Substitutions in a minibinder against a Brachybacterium DUF86 domain-containing protein

Target sequence: MTDDRPSLDELRSALDEIIAQVDYIRAHGGGAFCAPDVKSQVLQSAACHLIIQFQAVLEDLPAGFPATNADLPFVAVRGMRNRLAHGYGDVDSVLLWNTLDEDLPIFIAELKRRLG

Starting binder: MTPKERARAIRAEFRRLIEELAKSPNVTRRELAGLHFYLFRFSADLMFVDSDETLEEGEEKLEAVRRLARARR

Predicted starting complex, target first:
């Protein structure tokens, strides 16, 4: 818990892994992501897991970084993670798609810019 | 319109306003990023819409962004 935080390079690598998987899901398109079939259920589950993984990366940021970057939407990701921990069943698929297709890429790009 | 459809419509209109602001020479990159983050916080609330209060708060936030867009024209 204490000072075993990942290095800055390890954090960047974790973010790159997340965005690569986000990009893979995005390549299927919103229609396939939201369709009423098993493939969409797998893609949506993966998307929910990526949000949970992203929150874990955000928790490993250097101490004080969130406070000095309070304009970044840390609260949004934590709120989503907390709700998803109770189950994926009531998540809106279209809004989840928008999170993967727009919100996460924009946040991760700005986060990487500020981390240097 | 169902609560889910209302939530989706609010999110979509918000995104459209950001796209309009992105065309303005008076809006900086950091300001646009801030609007996207404001939208994300709000979209996170809508993703699990569970009350009319959530939708009413969303519509109030949307109107606040409309006022900002008018001010920056």
């Amino acid at each position: 818990m204490t000072d075993d935080r990942p290095s800055l390079d390890e954090l960047r690598s974790a973010l790159d892994e997340i965005i690569a998987q986000v990009d893979y899901i995005r390549a299927h398109g919103g229609g396939a992501f939201c369709a009423p079939d098993v493939k969409s259920q797998v893609l949506q589950s993966a998307a929910c897991h990526l949000i949970i993984q992203f929150q874990a990366v955000l928790e490993d940021l250097p101490a004080g970084f969130p406070a000095t970057n309070a304009d970044l939407p840390f609260v949004a990701v934590r709120g989503m993670r907390n709700r998803l921990a109770h189950g994926y069943g009531d998540v809106d698929s279209v809004l989840l798609w928008n999170t993967l297709d727009e919100d996460l890429p924009i946040f991760i790009a700005e986060l990487k810019r500020r981390l240097g | 319109m169902t609560p889910k459809e209302r939530a989706r419509a609010i999110r979509a209109e918000f995104r459209r306003l950001i796209e309009e602001l992105a065309k303005s020479p008076n809006v900086t990159r950091r300001e646009l990023a801030g609007l996207h983050f404001y939208l994300f916080r709000f979209s996170a609330d809508l993703m699990f819409v569970d009350s009319d209060e959530t939708l009413e708060e969303g519509e109030e936030k949307l109107e606040a962004v409309r006022r900002l867009a008018r001010a920056r024209r």

The structures here are computed models, so read every effect on binding as a prediction and not a measurement.

1. The starting binder is the first incumbent. Arg29, in its second helix, forms a salt bridge with target Glu110 but also lies against the like-charged target Arg113. If only mutants that improve binding are worth making, does Arg29→Gly qualify?

Prediction: It doesn't; binding is about flat, and the incumbent stays. Glycine makes no lasting contact with the target. Losing an attraction and a repulsion together may roughly cancel out.

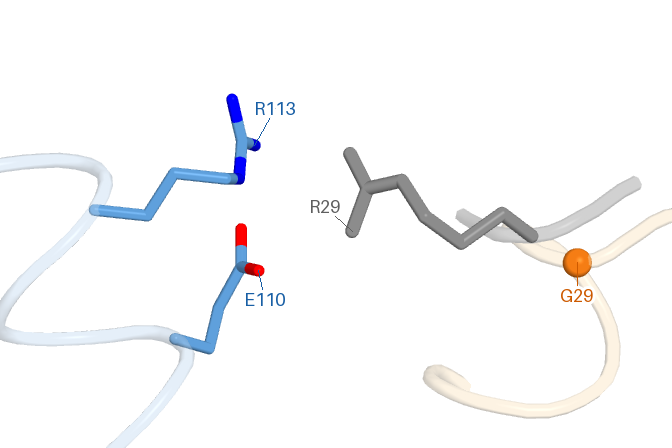
Arg29→Gly near target Glu110 and Arg113, with the old side chain in gray, the new one in orange and target residues in blue. Each close-up shows one of several predicted models, with close polar atoms joined by dashes; a bond that most other predictions lack is treated as absent in the text.

2. Also in the second helix, binder Phe40 nestles among target Pro73, Ala76, Val77, Met80, Thr99, Asp103, Leu104 and Phe107. Binder Phe48 rests against target Met80, Arg83, Leu84, Asp90 and Val91, and its backbone hydrogen-bonds to Arg83. Does Phe40→Met + Phe48→Lys show enhanced affinity over the incumbent?

Prediction: No, greatly diminished. The binder docks differently. Met40 keeps much of the pocket but misses target Val77 and Thr99, while Lys48 ends up against target Ile106. Trading two aromatic rings for flexible chains, one charged, probably loosens the hydrophobic fit, though their shares cannot be separated.

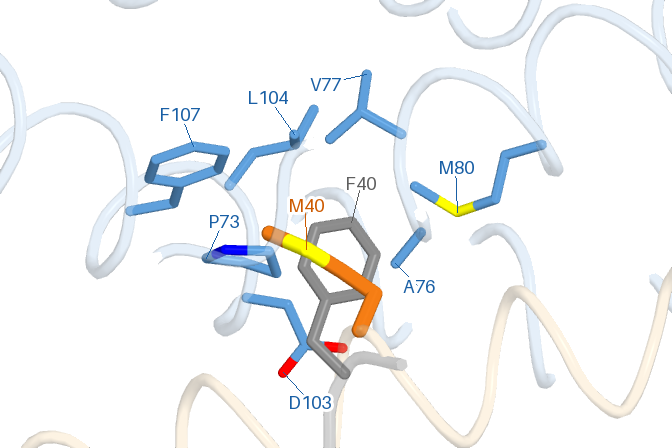
Phe40→Met among target Pro73, Ala76, Val77, Met80, Asp103, Leu104 and Phe107.

3. Binder Arg41 hydrogen-bonds to the backbone of target Ala70, Asp71 and Leu72 and leans on Pro73. Is the Arg41→Phe mutant a stronger binder?

Prediction: No, it's weaker. Phe41 touches target Pro73 and Val75, but the hydrogen bonds are gone, and binder Phe40 loses contact with target Ala76. Exposed backbone carbonyls likely favor a hydrogen-bond donor, which a phenyl ring cannot supply.

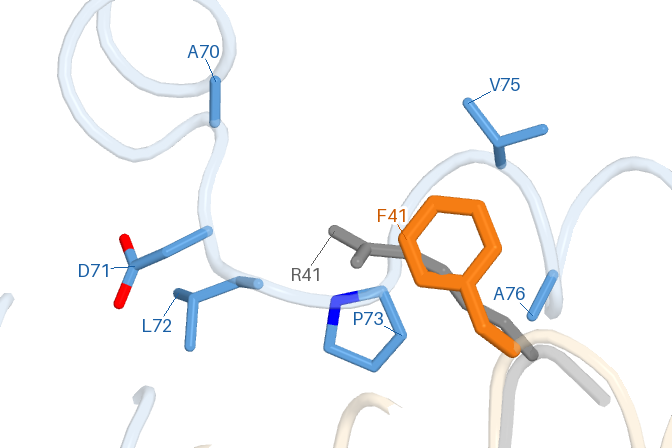
Arg41→Phe beside target Ala70, Asp71, Leu72, Pro73, Val75 and Ala76.

4. Arg8, in the binder's first helix, lies along target Asp92 and Val94 and forms a salt bridge with the aspartate. Does Arg8→Asn earn a place on a budget reserved for better binders?

Prediction: It doesn't; binding goes down. Asn8 has no stable contact with the target, probably because it is short and uncharged. Binder Arg11 also loses target Asn98 and its salt bridges to Glu102 and Asp103, suggesting that Arg8 helps seat the helix.

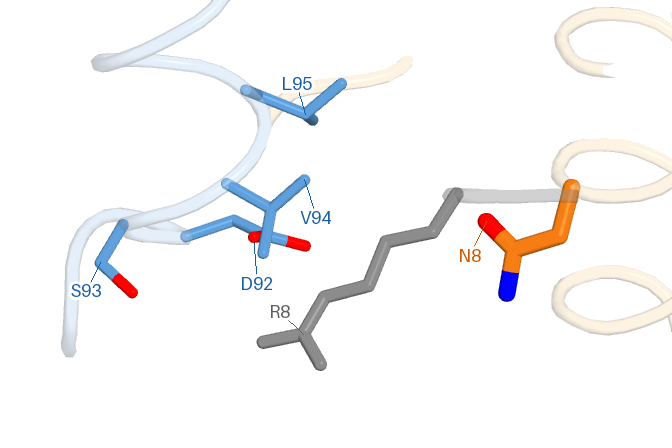
Arg8→Asn near target residues Asp92 through Leu95.

5. Binder Phe40 fills the largely hydrophobic pocket between target Pro73 and Phe107, and Phe48 covers the patch around target Met80, Leu84 and Val91. Does Phe40→His + Phe48→Tyr enhance affinity relative to the incumbent?

Prediction: No, affinity is greatly diminished. The model cannot place the binder with confidence, so no new contacts can be trusted. Both substitutions keep a ring but add polar atoms, which may be costly to bury here. Either or both could be responsible.

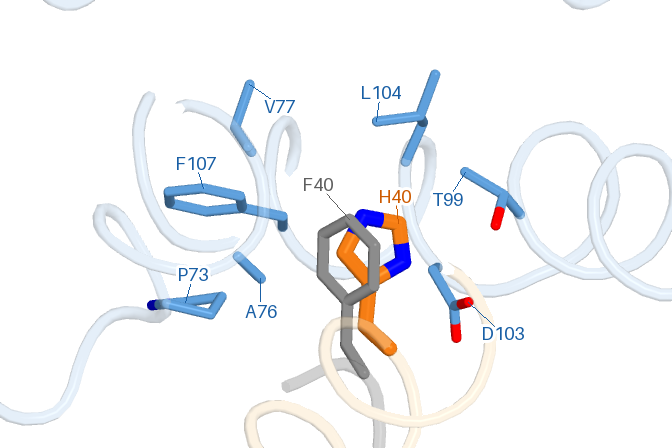
Phe40→His, with the mutant laid onto the earlier design's pose, among target Pro73, Ala76, Val77, Thr99, Asp103, Leu104 and Phe107.

6. Binder Ala7 only grazes target Leu95, while its neighbor Arg8 pairs with target Asp92 and touches Val94. Does Ala7→His + Arg8→Lys make a stronger binder?

Prediction: No, a weaker one. His7 still just grazes Leu95, and Lys8 finds no lasting partner. Binder Arg11 loses target Asn98 and Glu102, and binder Arg41 loses its hydrogen bond to target Ala70. Positive charge alone may not replace arginine's reach and broad guanidinium group, although His7 could contribute to the drop.

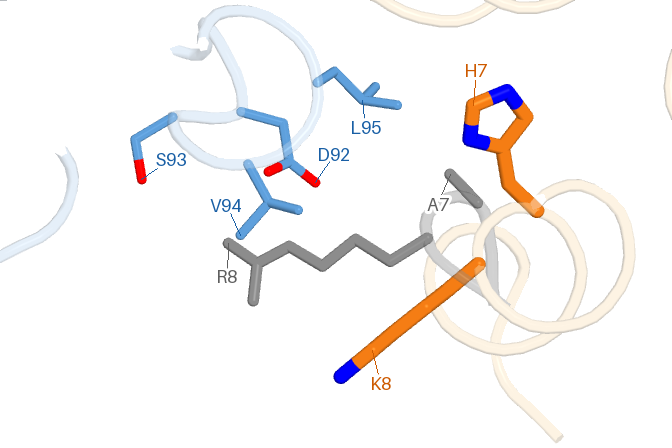
Ala7→His + Arg8→Lys near target residues Asp92 through Leu95.

7. Binder Phe40 spans its pocket from target Pro73 and Val77 to Leu104 and Phe107. With funds only for gains in binding, does Phe40→Ser qualify?

Prediction: It doesn't; binding falls sharply. Ser40 retains only target Pro73. This substitution stands alone, so it shows how heavily the modeled interface depends on position 40. A small polar side chain presumably leaves the pocket unfilled.

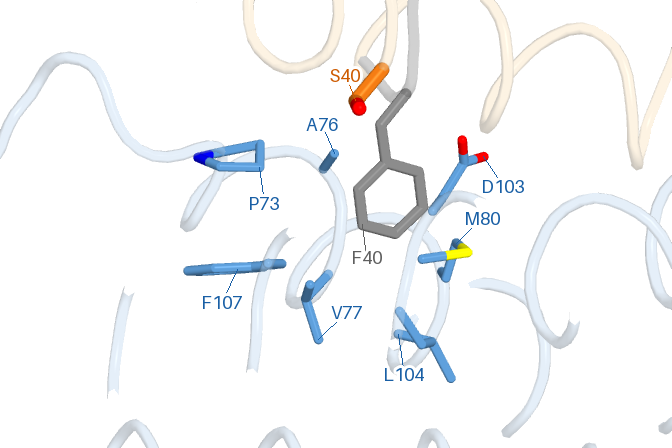
Phe40→Ser among target Pro73, Ala76, Val77, Met80, Asp103, Leu104 and Phe107.

8. Binder Arg8 offers both a salt bridge to target Asp92 and contact with the nonpolar Val94. Does the Arg8→Phe mutant have higher affinity than the incumbent?

Prediction: No, lower. Phe8 lies against target Asp92, Val94 and Leu95, and binder Lys4 takes up a salt bridge with Asp92. However, binder Arg11 leaves Leu95, and hydrogen bonds are lost from binder Arg41 to target Ala70 and between the backbones of binder Met47 and target Asp92. Taken with asparagine and lysine, this suggests that the site favors arginine's combination of shape and charge.

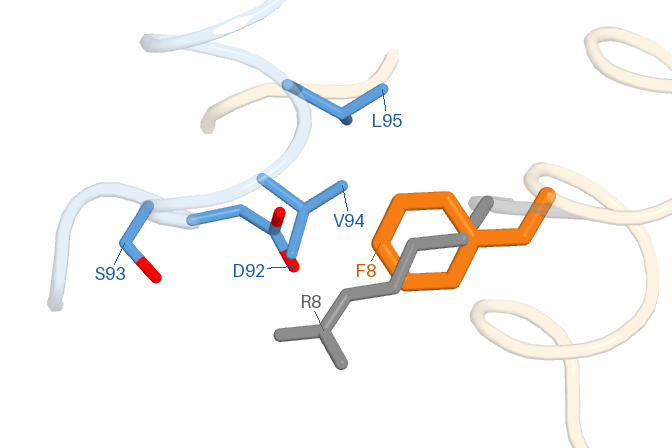
Arg8→Phe near target residues Asp92 through Leu95.

9. Binder Ser43, one helical turn from Phe40, makes only glancing contact with target Asp103. Is Ser43→Thr a stronger binder?

Prediction: Yes, stronger, and it becomes the incumbent. Thr43 brushes target Leu95 and Thr99 as well as Asp103. Its extra methyl group may fill a little space while the hydroxyl is preserved, but such light contacts only partly explain the gain.

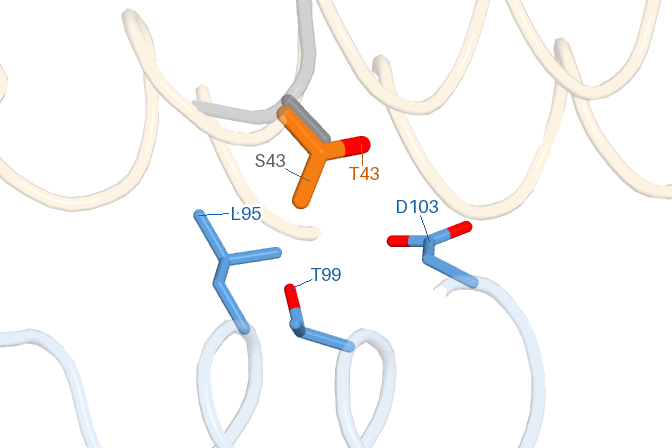
Ser43→Thr beside target Leu95, Thr99 and Asp103.

10. In the new incumbent, Phe40 still occupies its pocket, and binder Ala44 sits against target Ala76 and Met80. Does Phe40→Ser + Ala44→Tyr qualify for a budget limited to improvements?

Prediction: It doesn't; binding drops steeply. The binder moves to another part of the target, where Ser40 contacts His49, Ile52 and Gln53, and Tyr44 lies along Gln53, Ala56 and Val57 and hydrogen-bonds to Asp60. Ser40 is already damaging alone, and tyrosine may be too bulky for alanine's space. Fresh contacts in a different pose need not signal a better fit.

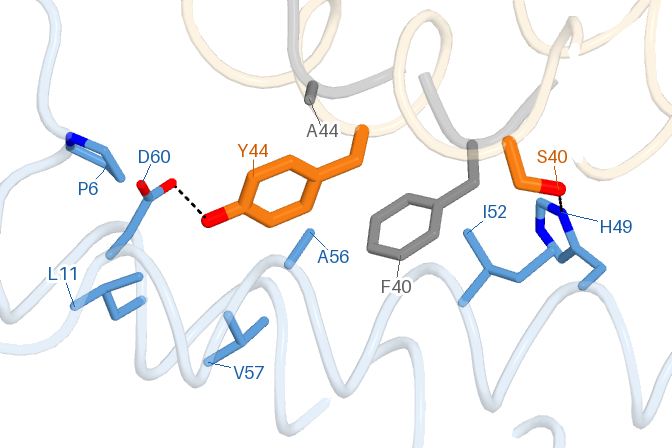
Phe40→Ser + Ala44→Tyr, with the old binder laid onto the new pose, near target His49, Ile52, Ala56, Val57 and Asp60.

11. Binder Arg29 pairs with target Glu110 close to Arg113. Binder Met47 fits against target Met80, Val91, Leu95 and Leu96 and shares a backbone hydrogen bond with Asp92. Does Arg29→Asp + Met47→Phe show enhanced affinity?

Prediction: No, greatly diminished. Asp29 makes no persistent contact. Phe47 keeps the same hydrophobic neighbors, but its backbone now bonds to target Arg83 instead of Asp92. Binder Phe48 loses its own bond to Arg83 and its contact with Leu84, and Thr43 presses closer to target Leu95 as Arg11 leaves it. Since glycine is tolerated at 29, crowding by the rigid ring is a plausible cause, though repulsion between Asp29 and target Glu110 cannot be excluded.

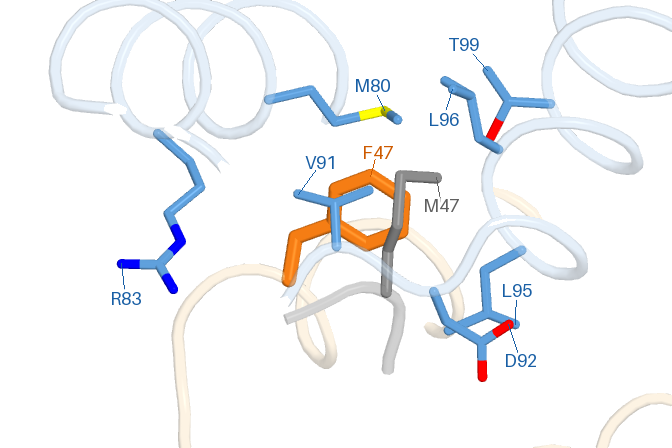
Met47→Phe among target Met80, Arg83, Val91, Asp92, Leu95, Leu96 and Thr99.

12. Binder Arg11 touches target Leu95 and Asn98 and forms salt bridges with Glu102 and Asp103, next to the pocket holding Phe40. Does Arg11→Phe + Phe40→Val bind more strongly than the incumbent?

Prediction: No, far more weakly. No reliable docking arrangement emerges. The mutant probably suffers both from losing the charge facing the acidic pair and from underfilling the pocket, but neither effect is isolated.

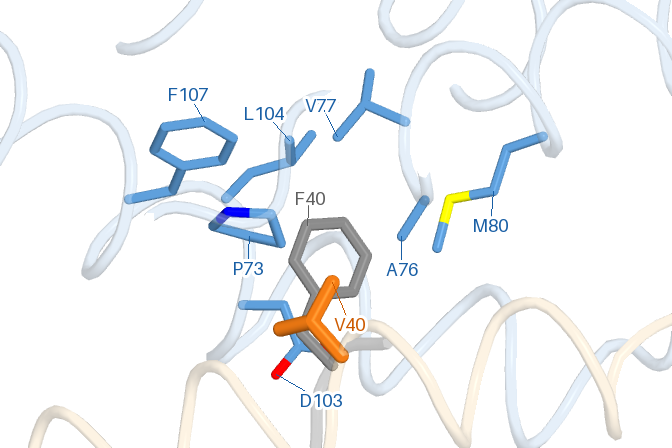
Phe40→Val with target Pro73, Ala76, Val77, Met80, Asp103, Leu104 and Phe107.

13. Binder Leu46 skims target Leu95, and Val49, in the loop after the second helix, has no regular contact with the target. If only tighter binders get made, does Leu46→Met + Val49→Asp qualify?

Prediction: It qualifies; binding goes up, and both substitutions join Thr43 in the incumbent. Asp49 forms a salt bridge with target Arg83, while Met46 still only skims Leu95. Binder Thr43 settles against Leu95, and binder Phe37 loses target Ile106. The new charge pair is the most evident explanation, but neither substitution is tested alone.

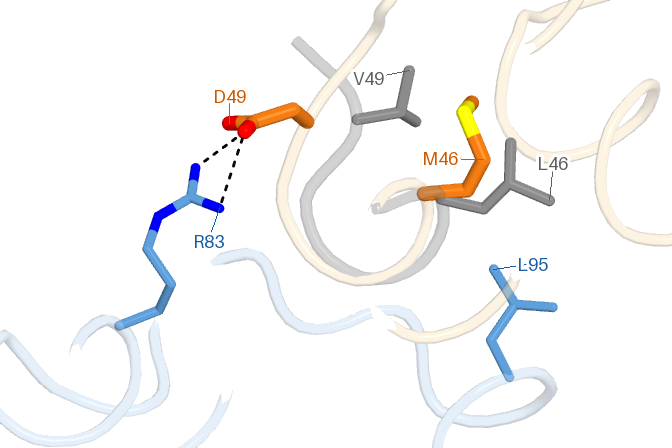
Leu46→Met + Val49→Asp with target Arg83 and Leu95.

14. Pro3, at the start of the binder's first helix, stays clear of the target. Binder Arg11 now touches target Asn98 and pairs with Glu102 and Asp103. Does Pro3→Ile + Arg11→Tyr enhance affinity over the incumbent?

Prediction: No, it diminishes it. Ile3 also stays clear. Tyr11 rests against target Asn98 and Asp103, hydrogen-bonding to the backbone of the former and to the latter, but the salt bridges disappear. Neutral hydrogen bonds seem a poor exchange for charge pairing on this acidic patch.

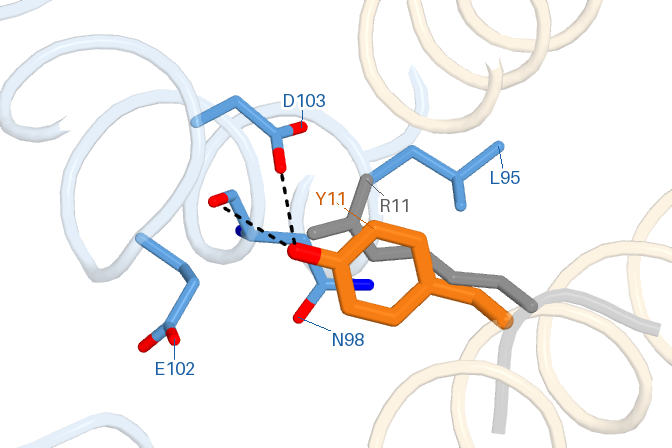
Arg11→Tyr near target Leu95, Asn98, Glu102 and Asp103.

15. Binder Phe40 remains enclosed by the pocket that includes target Pro73, Met80, Leu104 and Phe107. Is the Phe40→Ala mutant a stronger binder?

Prediction: No, it's much weaker. Ala40 makes only faint contact with target Pro73, Ala76 and Asp103. Alanine is nonpolar and favors helices, yet it suffers as serine does, which points to lost side-chain volume as a main cause.

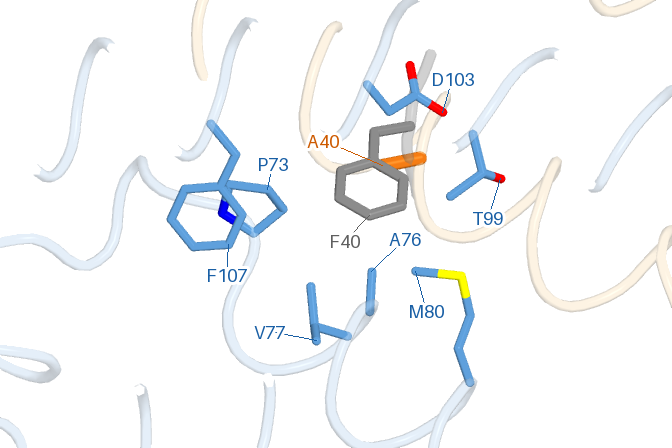
Phe40→Ala among target Pro73, Ala76, Val77, Met80, Thr99, Asp103 and Phe107.

16. Binder Arg11 bridges to target Glu102 and Asp103, whereas binder Arg16, in the same helix, does not engage the target. Does Arg11→Tyr + Arg16→Ala merit spending reserved for improved binding?

Prediction: It doesn't; binding goes down. Tyr11 again hydrogen-bonds to target Asp103 and the Asn98 backbone, Ala16 makes no contact, and binder Phe40 loses target Thr99. Tyr11 now accompanies a decline with two different partners, both away from the interface, so losing Arg11 is the likely common cause.

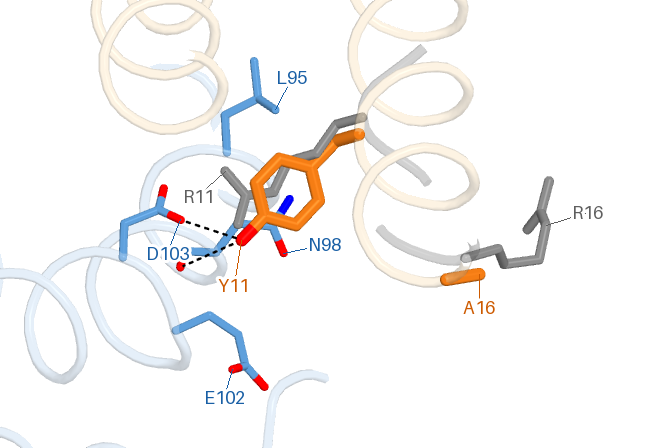
Arg11→Tyr + Arg16→Ala, shown near target Leu95, Asn98, Glu102 and Asp103.

The best design overall is mutant 13, which carries Ser43→Thr + Leu46→Met + Val49→Asp. It has a confidently modeled interface and is predicted to bind far better than the starting binder.

Final binder: MTPKERARAIRAEFRRLIEELAKSPNVTRRELAGLHFYLFRFTADMMFDDSDETLEEGEEKLEAVRRLARARR

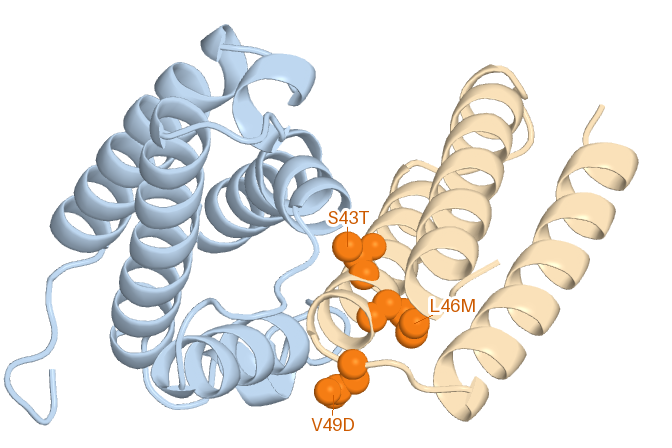
The whole final complex, with the target in pale blue, the binder in pale orange and the side chains that differ from the start as orange spheres.

The predictions favor a binder whose second helix supplies a hydrophobic core. Position 40 has the clearest need, a large nonpolar ring for the pocket lined by target Pro73, Met80, Leu104 and Phe107. Binder Ala44, Met47 and Phe48 extend that core across target Met80, Leu84, Val91 and Leu96. They appear worth keeping, though each is changed only alongside another residue. At position 43, threonine is favored over serine.

Around the core, the models favor complementary polar groups: binder Arg8 for target Asp92, Arg11 for target Glu102 and Asp103, and Arg41 beside the target loop at Pro73. Binder Asp49, introduced together with Met46, adds a partner for target Arg83, while Arg29 appears dispensable. The predictions argue against shrinking Phe40, adding polarity or extra bulk to the other core positions, and exchanging the arginines at 8, 11 and 41 for aromatic rings, even when those rings find contacts of their own.